# Designing a minibinder against a Flavobacterium YceI-like protein

The target is the lipid/polyisoprenoid-binding YceI-like domain-containing protein from Flavobacterium.

Target sequence: MATTKWIIDPIHSEVTFRVKHMMFTNLSGRFSSFDVNIITEDDDFSKAVIEFYVDAGSVDTRSPDRDNHLKSADFFNVEKYPKITFKVSSFTKVDNENYELAGDLTIRDVTKFVKLPAQFSGLMTDPWGTTKVGINIFGEVDRNDWGLKWNSPLDNGGFLLSDIVKFDIEIQLVRQ

Starting binder sequence: QYPNLKGMTPAEIMRLFKEAEESDSEEARRVLDLFYRRFMEFRRQNPNGKISLEKFLRFMASQ

The two are predicted to dock like this:
Amino acid sequence: MATTKWIIDPIHSEVTFRVKHMMFTNLSGRFSSFDVNIITEDDDFSKAVIEFYVDAGSVDTRSPDRDNHLKSADFFNVEKYPKITFKVSSFTKVDNENYELAGDLTIRDVTKFVKLPAQFSGLMTDPWGTTKVGINIFGEVDRNDWGLKWNSPLDNGGFLLSDIVKFDIEIQLVRQ
Amino acid sequence: QYPNLKGMTPAEIMRLFKEAEESDSEEARRVLDLFYRRFMEFRRQNPNGKISLEKFLRFMASQ
Repeated sequence: MATTKWIIDPIHSEVTFRVKHMMFTNLSGRFSSFDVNIITEDDDFSKAVIEFYVDAGSVDTRSPDRDNHLKSADFFNVEKYPKITFKVSSFTKVDNENYELAGDLTIRDVTKFVKLPAQFSGLMTDPWGTTKVGINIFGEVDRNDWGLKWNSPLDNGGFLLSDIVKFDIEIQLVRQ
Repeated sequence: QYPNLKGMTPAEIMRLFKEAEESDSEEARRVLDLFYRRFMEFRRQNPNGKISLEKFLRFMASQ
């Protein structure tokens, strides 16, 4: 039995999200600072310890003033809650490369259990002898479930922002 | 340098915004920031009311 730690490759990893804006367009954003703790026995990810951490203050929506608003108490309140965390309790194969990650997602002071579809690449060795894996998570959440309720009603019966936030997380990990 | 929006139709302004959302260029970032700043200015003028998209786009075109 071999205990292995896996470290994120930040150059080849990305945390992105999008939300409907003005009922017709997508507002896209990313977090530029994040990390993950992954520990396996015998390279077996099905029983791995998996914990994701995202620095909420690293949000980038390509508008500095909007980013400051997202960091305020109207949204993430990063001075009080600097991290978004996802602590995985199960990583289950569905078929082929398709998996389900289940665990506790914490945004601000609210923790909710979620099940997220994921893809897992398996172990791959690059030309320099480095063993890597890829984990991709594609999902959505209702931001109201975490108390992120800021919005502006429109005179056409709609709202500035949708409740559903879609995210696309691409993580590469290097075996230590 | 924000683009000059005077005289643009609402449809032209929305197209500019959509194109900016689909780009990573420096110009796109300035367009997105301009839209956010103008929207928040406009919202402050009507803090308890519903936002008229038509009036907002005319506000954008008048700046």

All structures and effects of substitutions described here are computed predictions, not measurements.

## Helix 1 beside target Arg62

What does Glu21Arg do to the starting binder? Glu21, in helix 1, hydrogen-bonds through its backbone to target Arg62. The substitution is predicted to destabilize the complex, so the starting sequence remains the working design. The variant has no reliable pose to inspect, but a positive charge may be unwelcome so near the target's arginine.

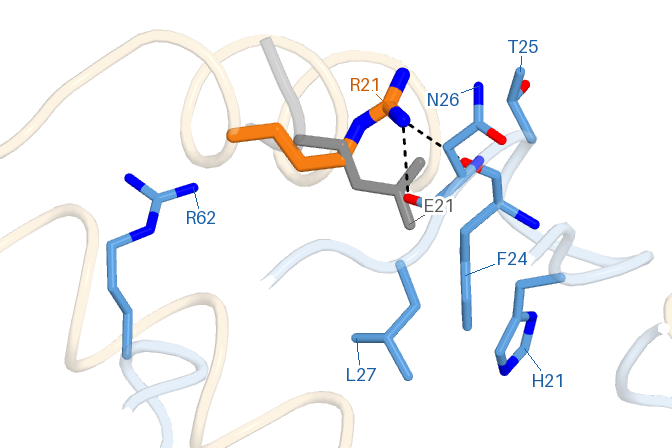
Glu21Arg, with the old side chain in gray, the new one in orange, and target residues including Thr25, Leu27 and Arg62 in blue. The close-ups each come from a single predicted structure, whose polar contacts are dashed; the text follows the consensus of the predictions, so the two can differ.

How does an uncharged ring, Glu21Tyr, fare at the same contact with target Arg62? The modelled interaction gets much weaker, and the binder's placement is uncertain. Both tyrosine and arginine could still make a backbone hydrogen bond, which suggests that the charge or size of the glutamate side chain matters too.

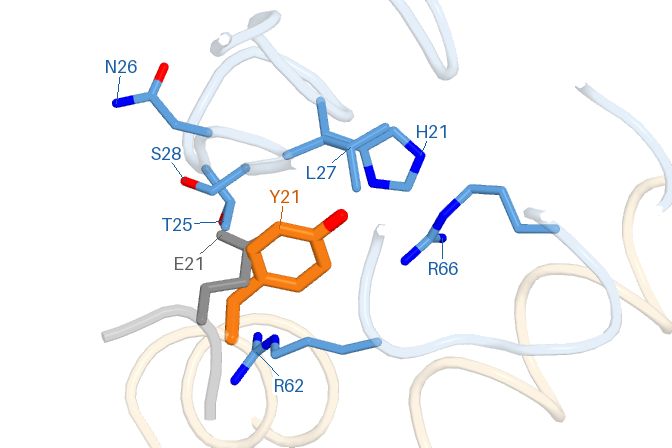
Glu21Tyr, shown with target residues including Asn26, Leu27, Ser28, Arg62 and Arg66.

## Helix 2 and its neighbours

What follows from Leu32Asn/Lys50Phe? Leu32 in helix 2 rests against target Arg62, while Lys50, in the loop after that helix, lies along target Pro153, Leu154 and Asp155. Together the substitutions weaken the modelled interaction. Asn32 still meets Arg62, but Phe50 no longer reaches Asp155, and binder Phe17 loses contact with target Thr25. Less nonpolar surface at 32 or the loss of a positive charge near Asp155 could be responsible.

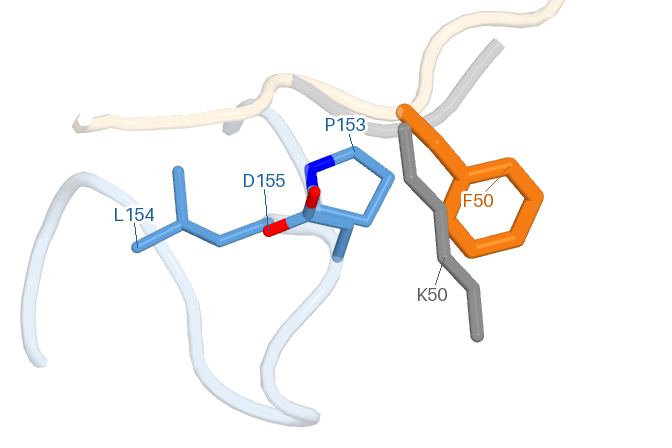
Lys50Phe beside target Pro153, Leu154 and Asp155.

How does the complex respond to Arg37Lys/Lys50Asp? Binder Arg37 lies against target Asp65 and forms a salt bridge with it, and Lys50 borders target Pro153 to Asp155. This pair is predicted to destabilize the complex severely, leaving no dependable pose. Asp50 might repel target Asp155, and lysine might bridge to Asp65 less well than arginine, but the effects cannot be separated.

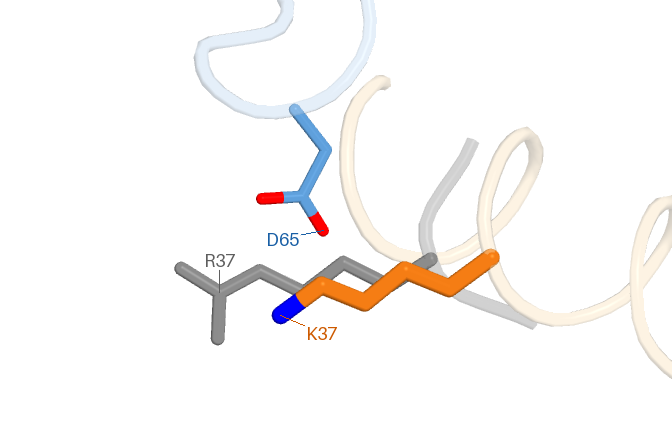
Arg37Lys opposite target Asp65.

What happens with Met40Leu, where the binder's methionine leans on target Trp150? The modelled interaction gets weaker, and the new contacts cannot be assigned with confidence. Leucine is similarly hydrophobic but branched, so it may fit the tryptophan ring less well than a flexible, unbranched chain does.

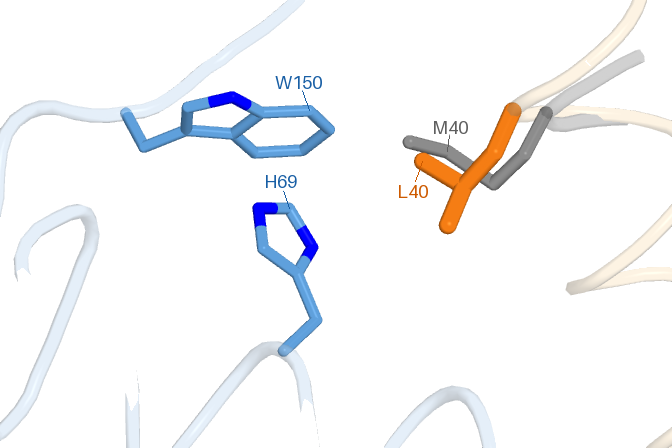
Met40Leu with target His69 and Trp150.

What is the effect of Arg29Leu? Binder Arg29 forms a salt bridge with target Asp60 and lies against target Arg62. The change is predicted to destabilize the complex. Leu29 keeps the contact with Arg62 but has no charge to pair with Asp60, and the missing salt bridge is the likely cost.

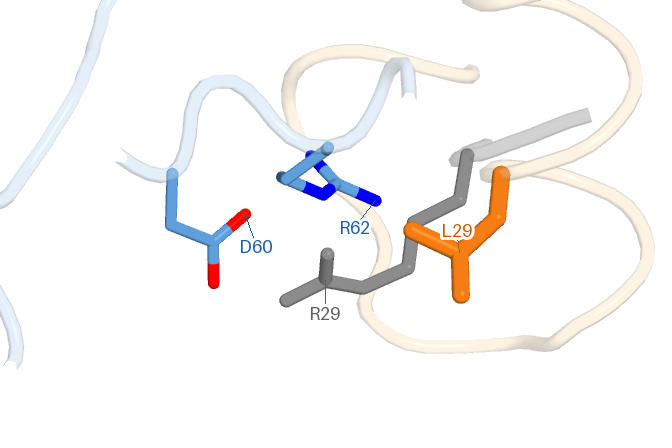
Arg29Leu near target Asp60 and Arg62.

How does Leu32Tyr alter the spot where the binder's leucine meets target Arg62? The result is a weaker modelled interaction, with no trustworthy pose. Tyrosine can stack against arginine in principle, but here its rigid ring may not suit the space that leucine fills.

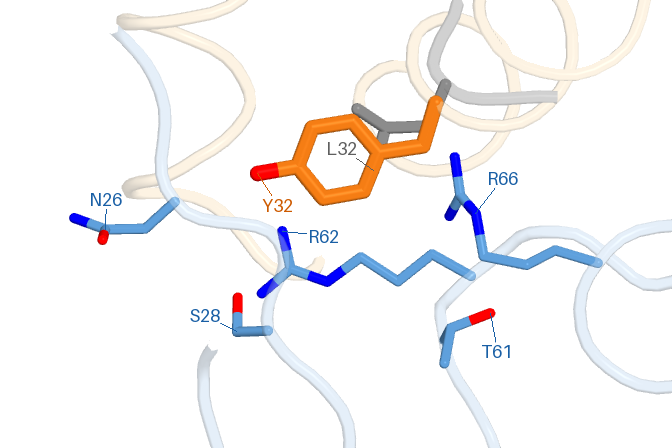
Leu32Tyr among target Asn26, Ser28, Thr61, Arg62 and Arg66.

What does Arg43Ile change? Binder Arg43 lies against target Trp150 and hydrogen-bonds to target Ser152. The substitution is predicted to destabilize the complex. Ile43 only grazes those residues; elsewhere, binder Ile51 gains contact with Ser152 and binder Phe17 parts from target His21. Isoleucine probably lacks the reach to cover the tryptophan, and its side chain cannot hydrogen-bond.

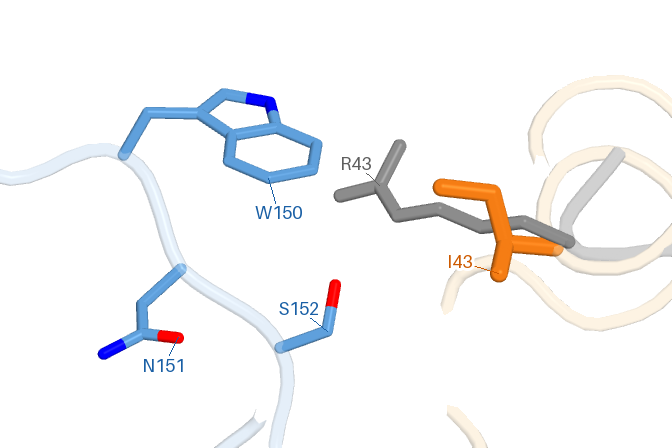
Arg43Ile alongside target Trp150, Asn151 and Ser152.

What comes of Tyr36Asp? Binder Tyr36 contacts target Asp65, Arg66 and His69, and hydrogen-bonds to the histidine. The modelled interaction becomes far weaker, and the variant cannot be placed reliably. A short acid would give up much of the ring's contact surface while bringing negative charge near Asp65, and either could contribute.

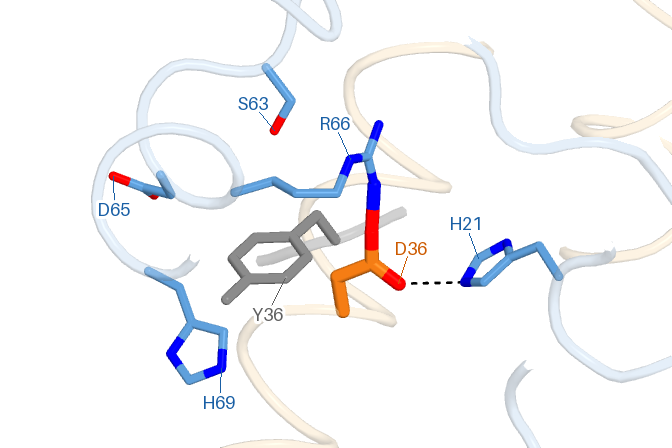
Tyr36Asp facing target residues including Asp65, Arg66 and His69.

How does a large ring, Arg29Trp, compare with the arginine that contacts target Asp60 and Arg62? It is predicted to destabilize the complex, and its pose is uncertain. Like leucine, tryptophan cannot form a salt bridge with Asp60, and extra bulk apparently does not compensate.

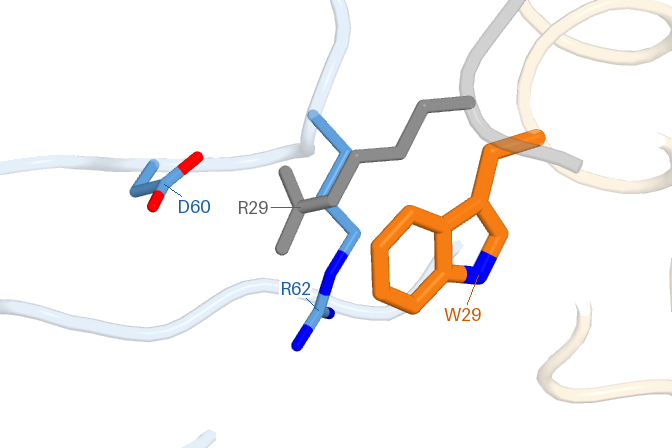
Arg29Trp with target Asp60 and Arg62.

What does Glu21Lys/Met40Ala do across the two helices? Glu21 bonds through its backbone to target Arg62, and Met40 touches target Trp150. The modelled interaction weakens sharply, and no convincing pose emerges. Charge reversal at 21 and lost packing at 40 are both plausible causes, in line with the earlier single substitutions. The working design is still the starting sequence.

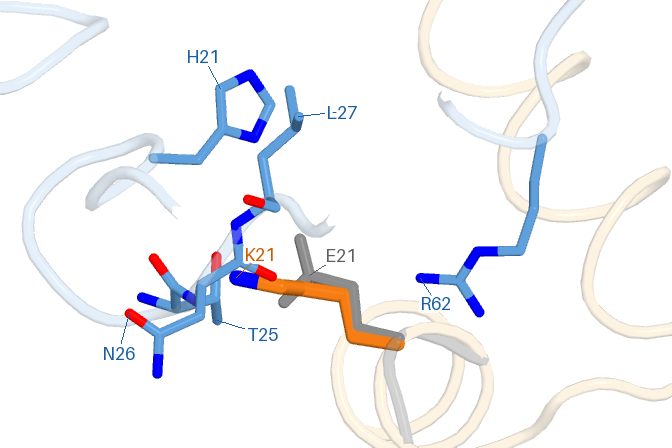
Glu21Lys, with the variant laid onto the earlier design's pose, near target Thr25, Leu27 and Arg62.

## Around target Met23 and Leu154

What happens with Phe35Tyr, at a helix 2 position that has no consistent contact with the target? It is predicted to stabilize the complex, and the variant becomes the working design. Tyr35 hydrogen-bonds to target His21 and nestles against His21, Met23 and Phe24. Binder Met14 now touches Met23, and binder Phe17 trades target His21 and Thr25 for Met23 and Phe24, while binder Ala20 loses its backbone bond to target Arg62. The added hydroxyl probably anchors the ring and helps the nearby nonpolar side chains settle onto this patch.

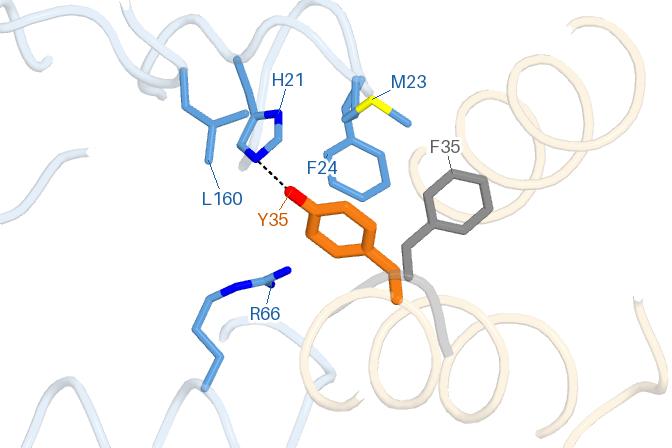
Phe35Tyr with target residues including His21, Met23 and Phe24.

How does the binder's loop respond to Ile51Arg? Ile51 makes backbone-to-backbone hydrogen bonds with target Pro153 and Asp155 and rests on target Leu154. The modelled interaction gets much weaker, with no reliable placement. A long, charged side chain may suit Leu154 poorly and unsettle the backbone pairing as well.

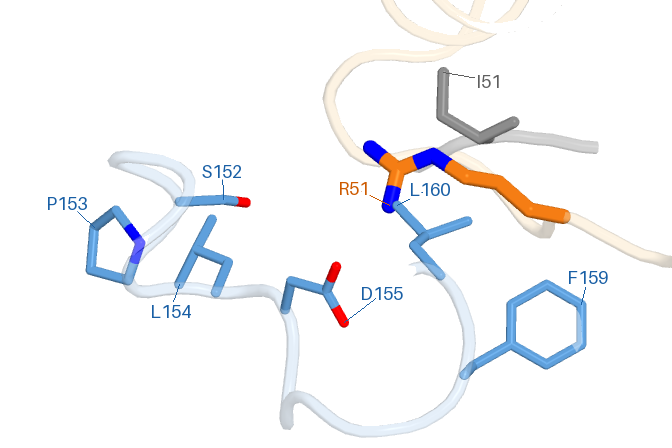
Ile51Arg beside target residues including Pro153, Leu154 and Asp155.

What results from Tyr36Gln/Leu53Ile? Tyr36 contacts target Asp65, Arg66 and His69, hydrogen-bonding to the last, and Leu53 in helix 3 now touches target Met23 and Leu154. The modelled interaction gets stronger, and both substitutions join the working design. Gln36 stays against Asp65 and Arg66 and hydrogen-bonds to Arg66, while Ile53 keeps leucine's partners. Binder Met40 gains contact with His69, although binder Arg29 loses its salt bridge to target Asp60. A neutral amide may suit these mixed charges better than aspartate does, but neither substitution can be credited alone.

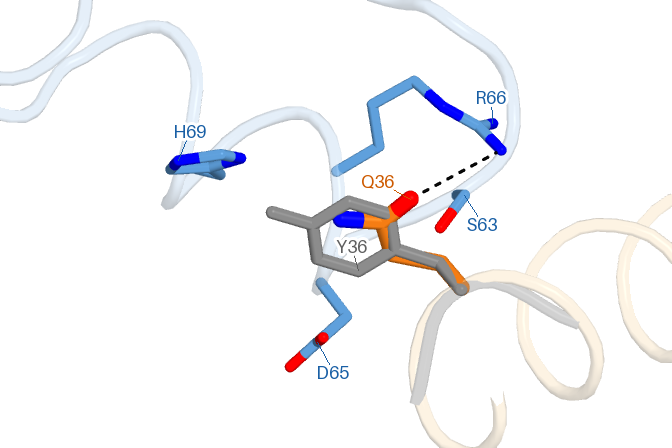
Tyr36Gln among target Ser63, Asp65, Arg66 and His69.

What does Met14Ile do where helix 1 touches target Met23? It is predicted to destabilize the complex greatly. The pose shifts, and Ile14 meets target Phe24 instead. Binder Phe17 loses Phe24, and binder Glu21 leaves target Phe24 and Leu27 for hydrogen bonds to target Thr25 and the Asn26 backbone. The shorter, branched side chain seems to disturb packing that the new polar contacts cannot replace.

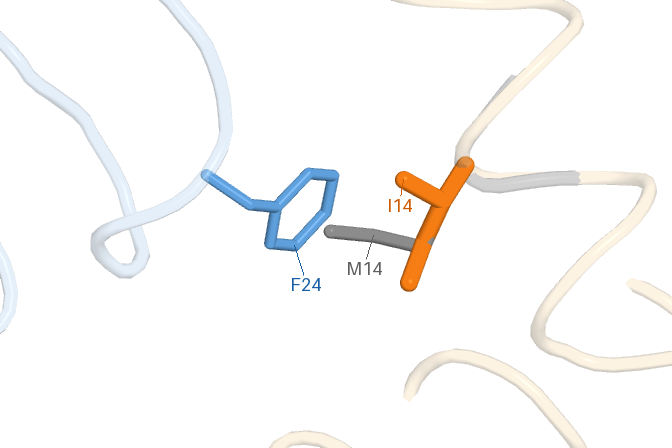
Met14Ile near target Phe24, with the old binder laid onto the new pose.

## Across the binder's helical face

How does Met40Ile fare, now that the methionine contacts both His69 and Trp150 of the target? The modelled interaction is far weaker, and the pose is unresolved. Together with the leucine result, this suggests that hydrophobicity alone is not enough and that the site favors methionine's reach and flexibility.

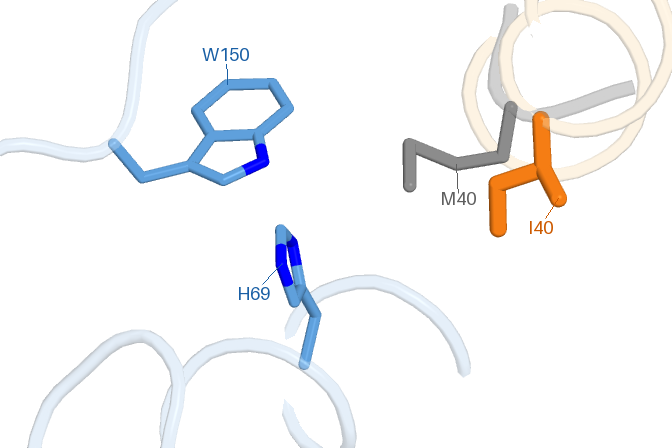
Met40Ile next to target His69 and Trp150.

What is the effect of Asp33Asn? Binder Asp33 touches target Ser63 and Pro64, and hydrogen-bonds to Ser63 and the backbone of target Asp65. The substitution is predicted to stabilize the complex and is carried into the working design. Asn33 retains those interactions and also rests against Asp65, while binder Arg37 loses its packing there but keeps its salt bridge. The amide likely preserves the hydrogen bonding while relieving repulsion from the target's acid.

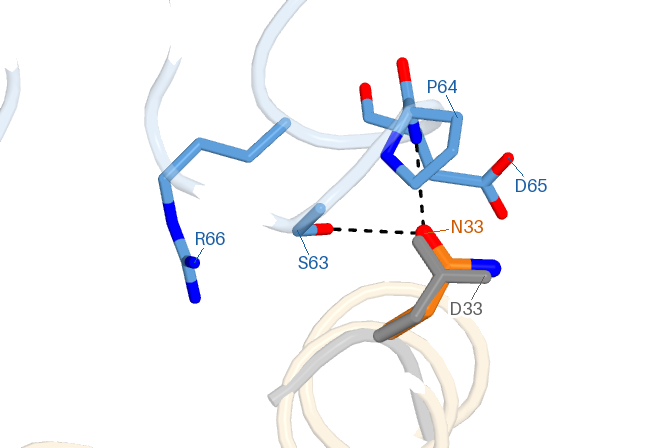
Asp33Asn along target Ser63, Pro64, Asp65 and Arg66.

What follows from Phe17Glu, where the binder's ring lies on target Met23 and Phe24? A large destabilization of the complex is predicted, and the variant has no dependable pose. Glutamate presumably removes useful hydrophobic surface and puts a charge where it would be costly to bury.

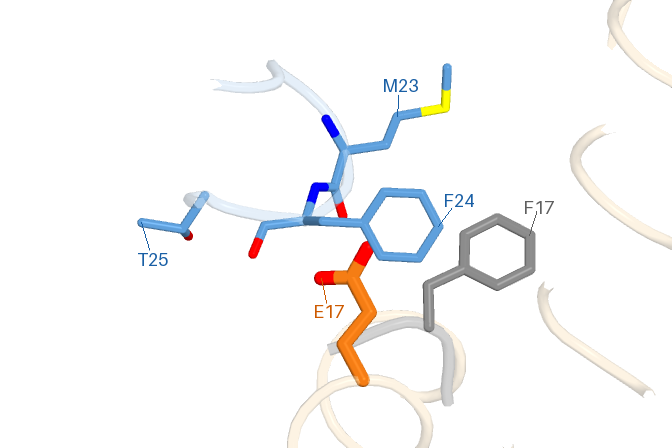
Phe17Glu, with the variant laid onto the earlier design's pose, beside target Met23, Phe24 and Thr25.

How does Leu32Lys/Arg43Tyr affect the interface? Leu32 touches target Phe24 and Arg62, and Arg43 lies on target Trp150 while hydrogen-bonding to target Ser152 and the Asn151 backbone. The modelled interaction gets much weaker. Lys32 loses Phe24 and sits close to the like charge of Arg62, and Tyr43 keeps Trp150 without the hydrogen bonds. Binder Glu21 and Asp24 gain salt bridges to target Arg66 and Arg62, respectively, but Glu21 loses target Phe24 and Ser28, and binder Phe17 loses target Met23. Repulsion, poorer packing and missing hydrogen bonds may all contribute, so neither substitution can be singled out.

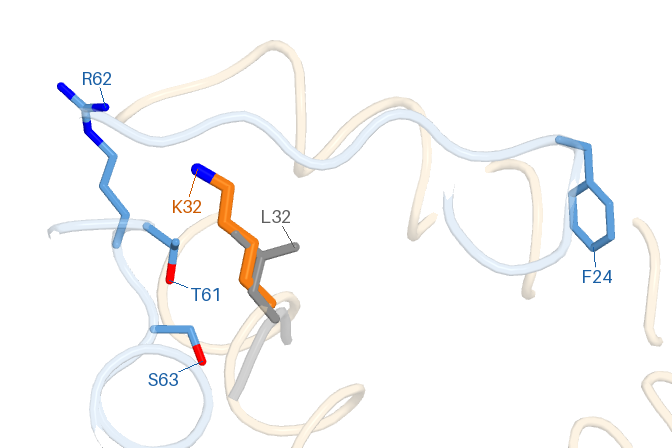
Leu32Lys with target Phe24, Thr61, Arg62 and Ser63.

## The whole interface

The best design overall carries Asp33Asn/Phe35Tyr/Tyr36Gln/Leu53Ile. Its modelled interaction is much stronger than that of the starting binder, and its interface is predicted with confidence.

Final binder sequence: QYPNLKGMTPAEIMRLFKEAEESDSEEARRVLNLYQRRFMEFRRQNPNGKISIEKFLRFMASQ

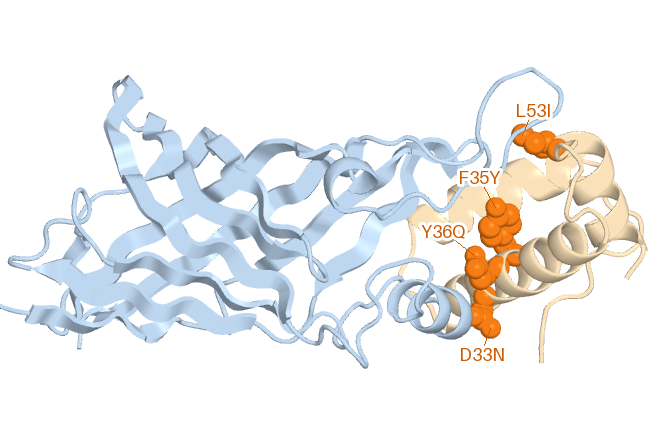
The final complex, with the target in pale blue, the binder in pale orange and the side chains that differ from the start as orange spheres.

Against target Met23 and Phe24, the predictions favor a largely nonpolar cluster built from binder Met14, Phe17, Leu32 and Tyr35, with Ile53, Phe56 and Leu57 adding contact from helix 3. Tyrosine at 35 supplies both a ring for this patch and a hydrogen bond to target His21.

Along target Arg62 to Arg66, they favor neutral hydrogen-bonding side chains: asparagine at binder position 33 and glutamine at 36, the latter tested only together with Ile53. Complementary charges flank them, with binder Glu21 paired to target Arg62 and binder Arg37 to target Asp65. Arginine is preferred over leucine or tryptophan at 29 in the starting binder, although its salt bridge is absent from the final model.

From target Trp150 to Asp155, they favor a flexible methionine at binder position 40, a long, hydrogen-bonding arginine at 43, and a nonpolar isoleucine at 51, where the backbones pair. Lys50 is reasonable to keep, though it is replaced only in double substitutions.

The predictions argue against branched replacements for the methionines at 14 and 40, charged side chains at 17 and 51, acids at 33 and 36, tyrosine at 21 or 32, and positive charge beside target Arg62 at binder position 21 and possibly 32.